Student: The target is the ATP synthase F1 subunit delta from Paracholeplasma, and the binder is a nanobody. What are the two sequences?

Tutor: Both are numbered sequentially along the chain shown.
Target: MSSLSYQYAEALYALAVEQKQTDAMVSELKQFISQYHGQLESLLNHPKVSTSDKKSLISGLNLNPLMVHFLYVLIDNQRLMEVHAILNSYQTLLDQQHQVLRAKVYSNKPLSKTELEGIKVALQTKLNRTAHLENVIDPTIVGGIKIAYEGNVVDHTINQFIASLSETLKA
Starting nanobody: QVQLVESGGGLVQAGGSLRLSCAASGFNFSGLVRYWYRQAPGKEREWVAAILPSSGFTEYADSVKGRFTISRDNAKNTVYLQMNSLKPEDTAVYYCYVFNGRQYWGQGTQVTVSA

In silico complex, binder last:
Amino acid sequence: MSSLSYQYAEALYALAVEQKQTDAMVSELKQFISQYHGQLESLLNHPKVSTSDKKSLISGLNLNPLMVHFLYVLIDNQRLMEVHAILNSYQTLLDQQHQVLRAKVYSNKPLSKTELEGIKVALQTKLNRTAHLENVIDPTIVGGIKIAYEGNVVDHTINQFIASLSETLKA
Amino acid sequence: QVQLVESGGGLVQAGGSLRLSCAASGFNFSGLVRYWYRQAPGKEREWVAAILPSSGFTEYADSVKGRFTISRDNAKNTVYLQMNSLKPEDTAVYYCYVFNGRQYWGQGTQVTVSA
Repeated sequence: MSSLSYQYAEALYALAVEQKQTDAMVSELKQFISQYHGQLESLLNHPKVSTSDKKSLISGLNLNPLMVHFLYVLIDNQRLMEVHAILNSYQTLLDQQHQVLRAKVYSNKPLSKTELEGIKVALQTKLNRTAHLENVIDPTIVGGIKIAYEGNVVDHTINQFIASLSETLKA
Repeated sequence: QVQLVESGGGLVQAGGSLRLSCAASGFNFSGLVRYWYRQAPGKEREWVAAILPSSGFTEYADSVKGRFTISRDNAKNTVYLQMNSLKPEDTAVYYCYVFNGRQYWGQGTQVTVSA
């Protein structure tokens, strides 16, 4: 696998995580690849077919808008032929997901670096997994934070979570 | 109302020629990939030709290369299929097709090529 194909897969993965579509993007990418043969493949790789025309072909495939946008990026960078390697790298990123917990921390205003690190350590200790946090600003949050991961939602004040961290570290 | 209307089909002897037309109404399809498909009796609908919107680049099914020519007149919102050296195997209903948020098919025009 080339490091470039992995970089594209990472970019797609990051966007899919943000939109809660990681499984859907695997399916969309496989759906595109299943069509990527014959006359369609010939046109999409043809040196005399403009990027604008290649994008017109892609828009006609009735794919998810995120996948359409990603394929446009591949066309602009002349990397559409890498799509099989990109799928393989994306599958690898999904497999590694089992070892990394991704959590969103909703708060009324931006959390400090120290607050986020404290939340991360506490979550990692509680669940015995490596965690990555994204701070999401939600003006509807009144006092404290919401932590969402894998279909769970936990309401905390920041002080309660930090206190939980202090307890864990003393043990 | 969005419509695609094909015309120009008919009965022709082998070796003859026909020119099919497809006019769009209710929208301008000059910015879309425009396709011709055909469906012979008892067969799946198959791709015949396409013309790409920016460059006017054309591509054909292997079975019609060198005999059929797709062309466009964007001012008339129309796409054409010139069919030369027709064979009995070309007998089918011919369809105009575009994708514009959803699939749009014409009603089709019958082409019959007698031996």
Every structure and every binding effect discussed here was computed by a structure prediction model scoring the interface; none was measured.

Student: Take L52F, a substitution in CDR2. If a variant differs from the template only there, how would its affinity for the target compare?

Tutor: Much lower affinity than the template, by prediction. L52 rests against the target's V49, D53 and L57. With phenylalanine the model finds no pose it trusts, so the new contacts can't be read. Perhaps the bulkier ring doesn't fit the space leucine fills. The template stays.

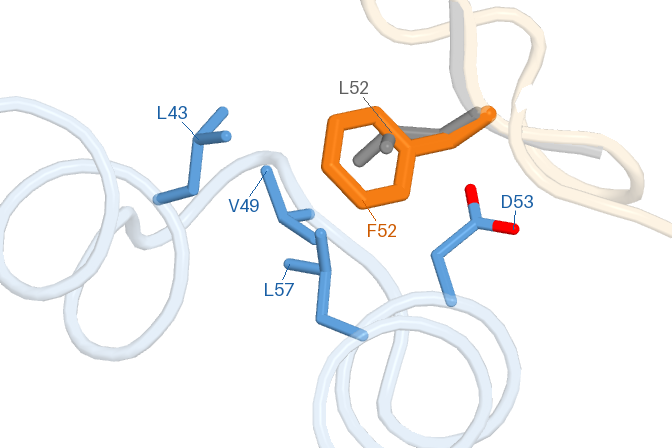
L52F laid onto the earlier design's pose, with the old side chain gray, the new one orange and target residues L43, V49, D53 and L57 blue. Each close-up shows one of several predicted models, with close polar atoms joined by dashes; the description keeps to bonds found in a majority of the models.

Student: Is binding preserved in the L52Y variant, at the same CDR2 position?

Tutor: No, the model expects it to be greatly reduced. Leucine's contacts with the target's V49, D53 and L57 are again replaced by an unreliable placement. Tyrosine is also larger than leucine, and its hydroxyl adds polarity, so size remains a plausible problem. The template is unchanged.

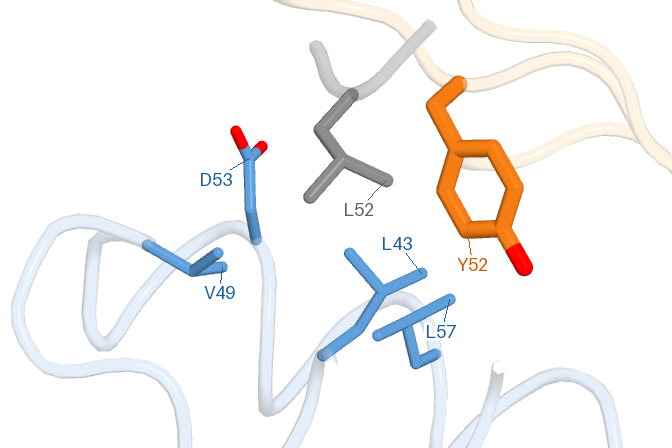
L52Y, with target residues L43, V49, D53 and L57.

Student: Next along CDR2 is S54. If we swap in S54K, does the binder hold onto the target any differently?

Tutor: Yes, it is predicted to lose hold, though less drastically than the L52 variants. The backbone of S54 hydrogen-bonds to the target's D53, and no dependable pose shows whether that survives. Lysine's positive charge might have suited acidic D53, so its length may be what hurts. We keep the template.

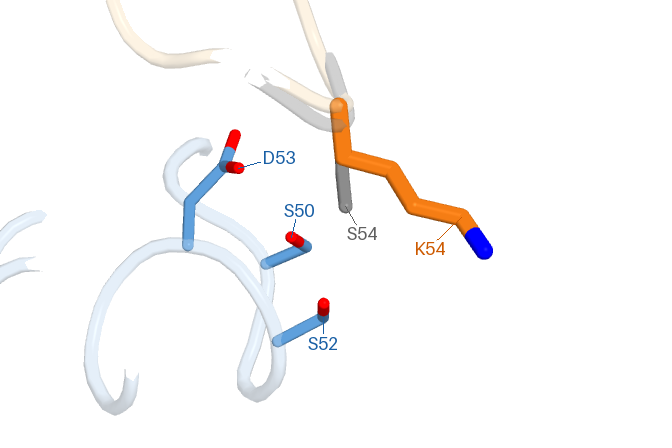
S54K, with target residues S50, S52 and D53.

Student: Will S54D let the binder engage the target more strongly?

Tutor: No, far less strongly, according to the model. The backbone bond to the target's D53 can't be confirmed here either, as the pose is uncertain. Aspartate puts a negative charge near another one, which probably adds repulsion to the cost of a larger side chain. The template stands.

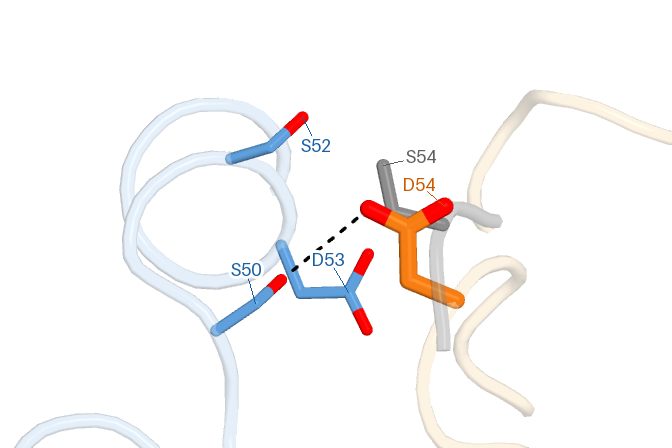
S54D, with target residues S50, S52 and D53.

Student: Consider N28D and L32R in CDR1 together with S54N in CDR2. How would that variant's affinity compare with the template's?

Tutor: Much lower, by prediction. N28 and L32 have no steady target contact in the template, while S54 has its backbone bond to the target's D53. The variant has no trustworthy pose. Asparagine is uncharged but still bigger than serine, which may matter; the three changes can't be separated. The template carries on.

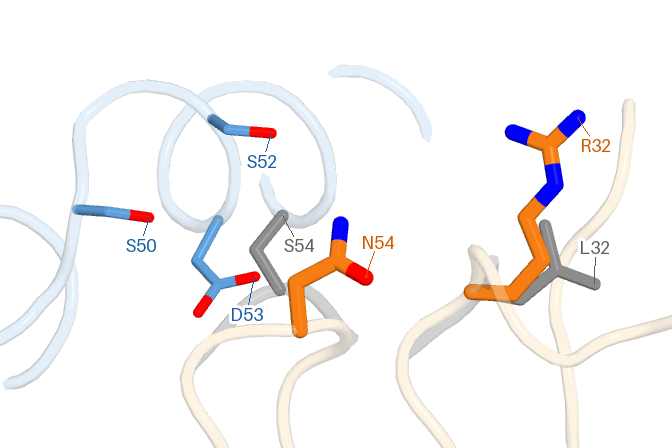
S54N and L32R laid onto the earlier design's pose, with target residues S50, S52 and D53.

Student: Is binding preserved in the Q103E variant, late in CDR3?

Tutor: Preserved and improved, in the model's estimate, so E103 joins the template. Residue 103 has no steady target contact before or after. The one recorded gain is elsewhere: the binder's E59 now hydrogen-bonds to the target's S42. The contacts don't show how a change at 103 would cause that.

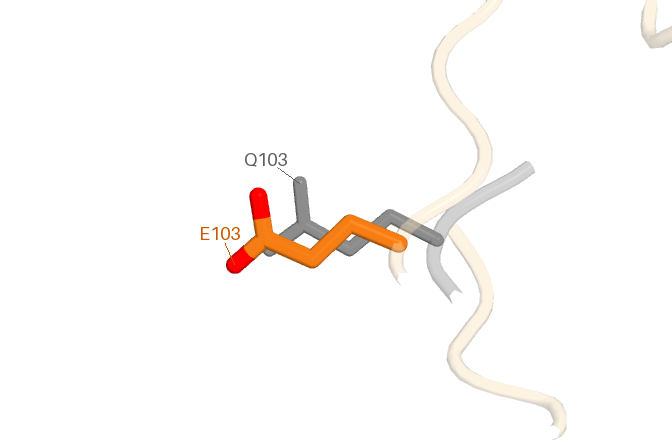
Q103E, with no target residue close enough to be drawn.

Student: If we swap in N28D and Y35W in CDR1 plus S54N in CDR2, does the binder hold on any differently?

Tutor: Yes, it is predicted to lose much of its hold. In the template Y35 only grazes the target's L57, N28 reaches nothing steadily, and S54 bonds to D53 through its backbone. None of the replacements can be placed with confidence. S54N recurs here, so asparagine's extra size is again a suspect, but not an isolated one. The template remains.

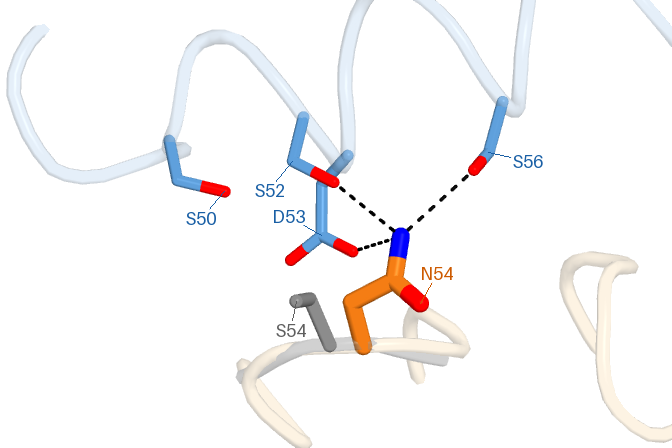
S54N, with target residues S50, S52, D53 and S56.

Student: What about three CDR2 substitutions, S54P, S55V and F57I? Will they let the binder engage the target more strongly?

Tutor: No, far less strongly, by prediction. S54 and S55 both make backbone bonds to the target's D53, S55 adds a side-chain bond to it, and F57 lies against L43, H46 and V49. The new pose is unreliable. Valine's side chain cannot hydrogen-bond as serine's does, a likely part of the loss. The template is kept.

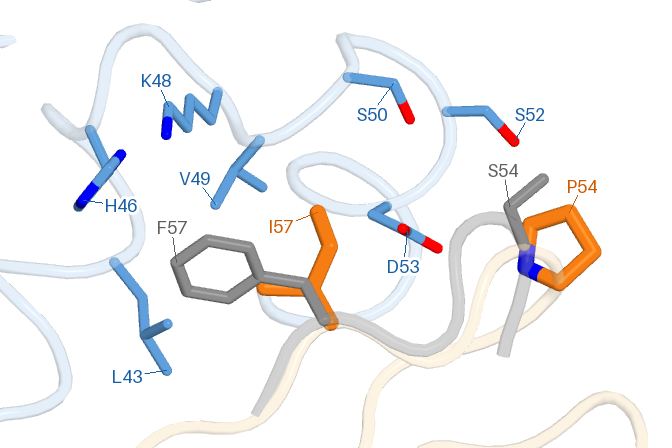
F57I and S54P laid onto the earlier design's pose, with target residues L43, H46, K48, V49, S50, S52 and D53.

Student: Now Y35F in CDR1 with G56K and E59W in CDR2. How would the affinity compare?

Tutor: Much lower than the template's, the model predicts. E59 sits against the target's Q39 and L43 and hydrogen-bonds to S42; Y35 merely brushes L57, and G56 has no steady contact. With no firm pose, the new contacts are unknown. Tryptophan's bulk and lack of charge may suit position 59 poorly, but the blame is shared. No change to the template.

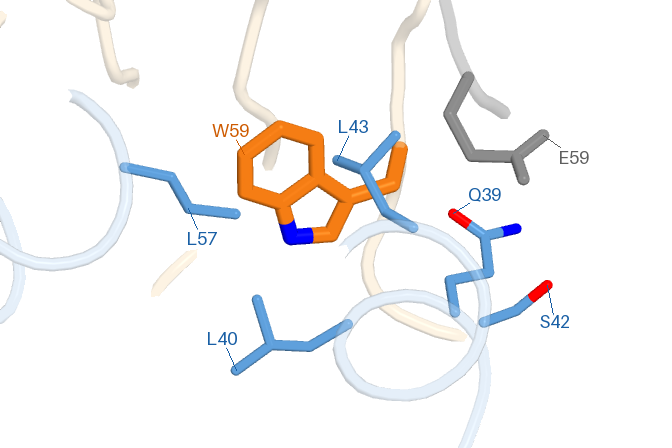
E59W, with target residues Q39, L40, S42, L43 and L57.

Student: Is binding preserved with G56K and E59Y in CDR2 and F99V in CDR3?

Tutor: No, it is predicted to be reduced, though here the contacts are readable. Y59 touches the target's Q39, L40, L43 and L57, more residues than E59 did, but its bond to S42 is gone. V99 keeps S59 and loses G60 and N62, plausibly because valine is smaller than phenylalanine. K56 gains nothing steady. The pose also shifts, costing W47 its contact with Q39 and both S54 and S55 their backbone bonds to D53. The template holds.

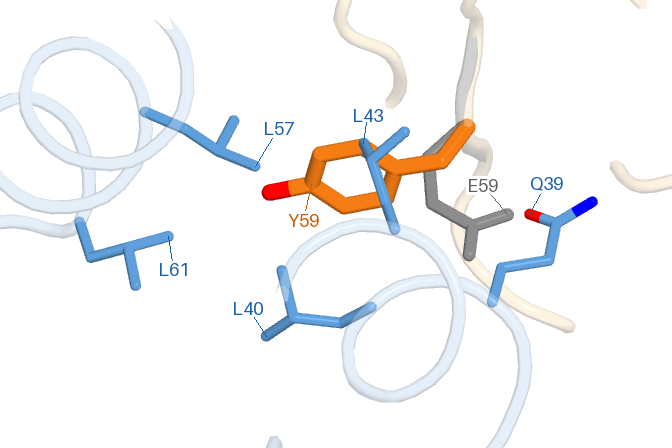
E59Y, the old binder laid onto the new pose, with target residues Q39, L40, L43, L57 and L61.

Student: If we swap in L52I, P53I and S54D, all in CDR2, does the binder hold on any differently?

Tutor: Yes, its hold is predicted to weaken greatly. L52 rests against the target's V49, D53 and L57, P53 against S56, and S54 bonds to D53. The replacements have no reliable placement. S54D again brings a negative charge towards D53, a probable contributor, while the isoleucines can't be judged separately. The template stays put.

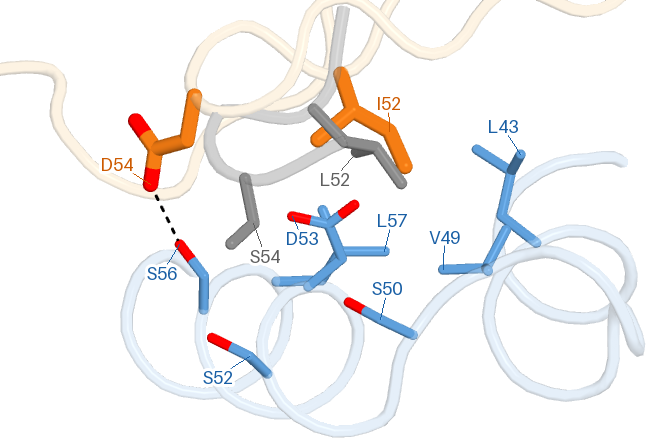
L52I and S54D, with target residues L43, V49, S50, S52, D53, S56 and L57.

Student: Will L32R, alone in CDR1, let the binder engage the target more strongly?

Tutor: No, far less strongly, by prediction. L32 has no steady target contact to lose, and R32 has no dependable pose. A long, charged side chain may sit badly among this template's neighbours, but the contacts don't settle it. The template is retained.

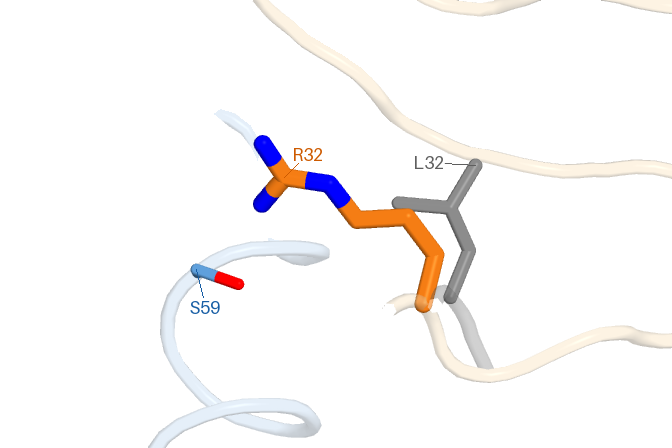
L32R, with target residue S59.

Student: Keep L32R, but add Y35W in CDR1 and F99Q in CDR3. How would the affinity compare?

Tutor: Higher than the template's, in the model's prediction, so all three substitutions are carried forward. R32 hydrogen-bonds to the target's S59, both side chain and backbone. W35 covers Q39, L43 and L57, where Y35 barely reached L57. Q99 gives up F99's contacts with S59, G60 and N62 for a hydrogen bond to Q35, and G101 gains a backbone-to-backbone bond with G60. There are losses: V33 leaves S56, L52 leaves L57, and F57 leaves L43. Since L32R alone did badly, its partners seem to matter; perhaps polar Q99 makes better company for arginine, though nothing isolates that.

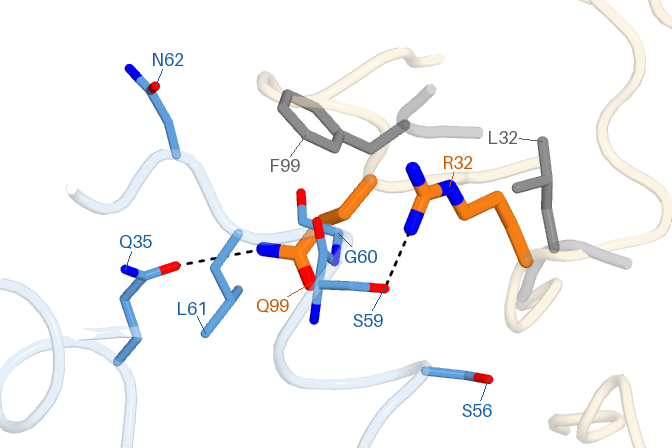
F99Q and L32R, with target residues Q35, S56, S59, G60, L61 and N62.

Student: Is binding preserved in the V33A variant, also in CDR1?

Tutor: Preserved and improved, by prediction, and A33 enters the template. V33 lay against the target's L57, which A33 scarcely meets. Meanwhile L52 regains L57, F57 regains L43, and Q99 reaches L61. The smaller alanine may leave room for its neighbours to settle closer.

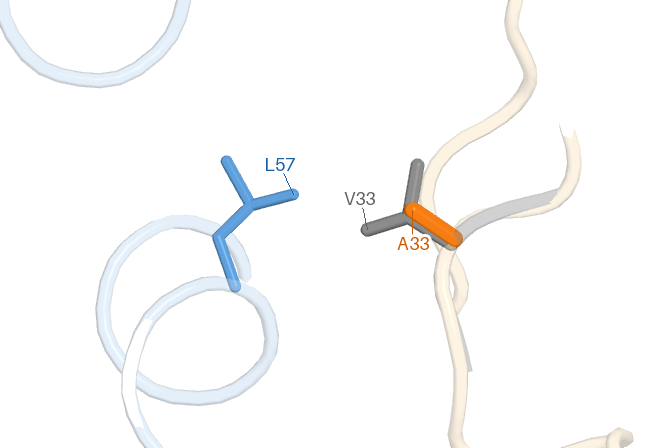
V33A, with target residue L57.

Student: The surroundings have changed, so try L52F again. Does the binder hold onto the target any differently?

Tutor: Yes, it is again predicted to lose much of its hold. L52 now touches the target's L43, V49, D53 and L57, and F52 has no trustworthy pose. Phenylalanine's extra bulk still looks like the likeliest obstacle. The template is unchanged.

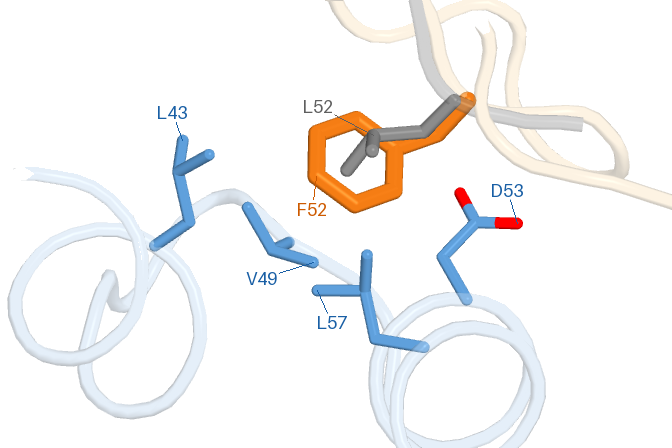
L52F, with target residues L43, V49, D53 and L57.

Student: So which design is the overall best?

Tutor: The one carrying Q103E, L32R, Y35W, F99Q and V33A, with a predicted affinity far above the start's.
Final nanobody: QVQLVESGGGLVQAGGSLRLSCAASGFNFSGRARWWYRQAPGKEREWVAAILPSSGFTEYADSVKGRFTISRDNAKNTVYLQMNSLKPEDTAVYYCYVQNGREYWGQGTQVTVSA

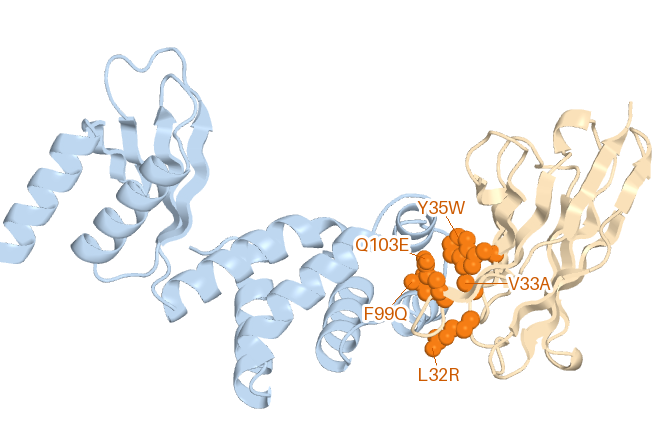
The whole final complex, target pale blue and binder pale orange, with the side chains that differ from the start as orange spheres.

Student: What does this target want from a binder?

Tutor: The predictions favor leucine at 52, against the target's L43, V49, D53 and L57: phenylalanine fails in both templates and tyrosine in one, while isoleucine was tried only in company. They favor a small serine at 54, since lysine and aspartate each fail alone; asparagine and proline appear only in losing combinations. S55 also bonds to D53, and F57 covers L43, H46, K48 and V49, so both are best left alone, though neither was tested singly.

In CDR1, a broad aromatic at 35 can cover Q39 and L43, and arginine at 32 can bond to S56 and S59. Arginine fails alone, so bring it in with W35 and Q99, where glutamine bonds to Q35 and touches L61. A small residue at 33 helps in that setting. Glutamate at 103 is favored too, for reasons the contacts leave open. Avoid bulk at 52, and bulk or negative charge at 54. Be wary of replacing E59, whose aromatic substitutes appear only in losing combinations.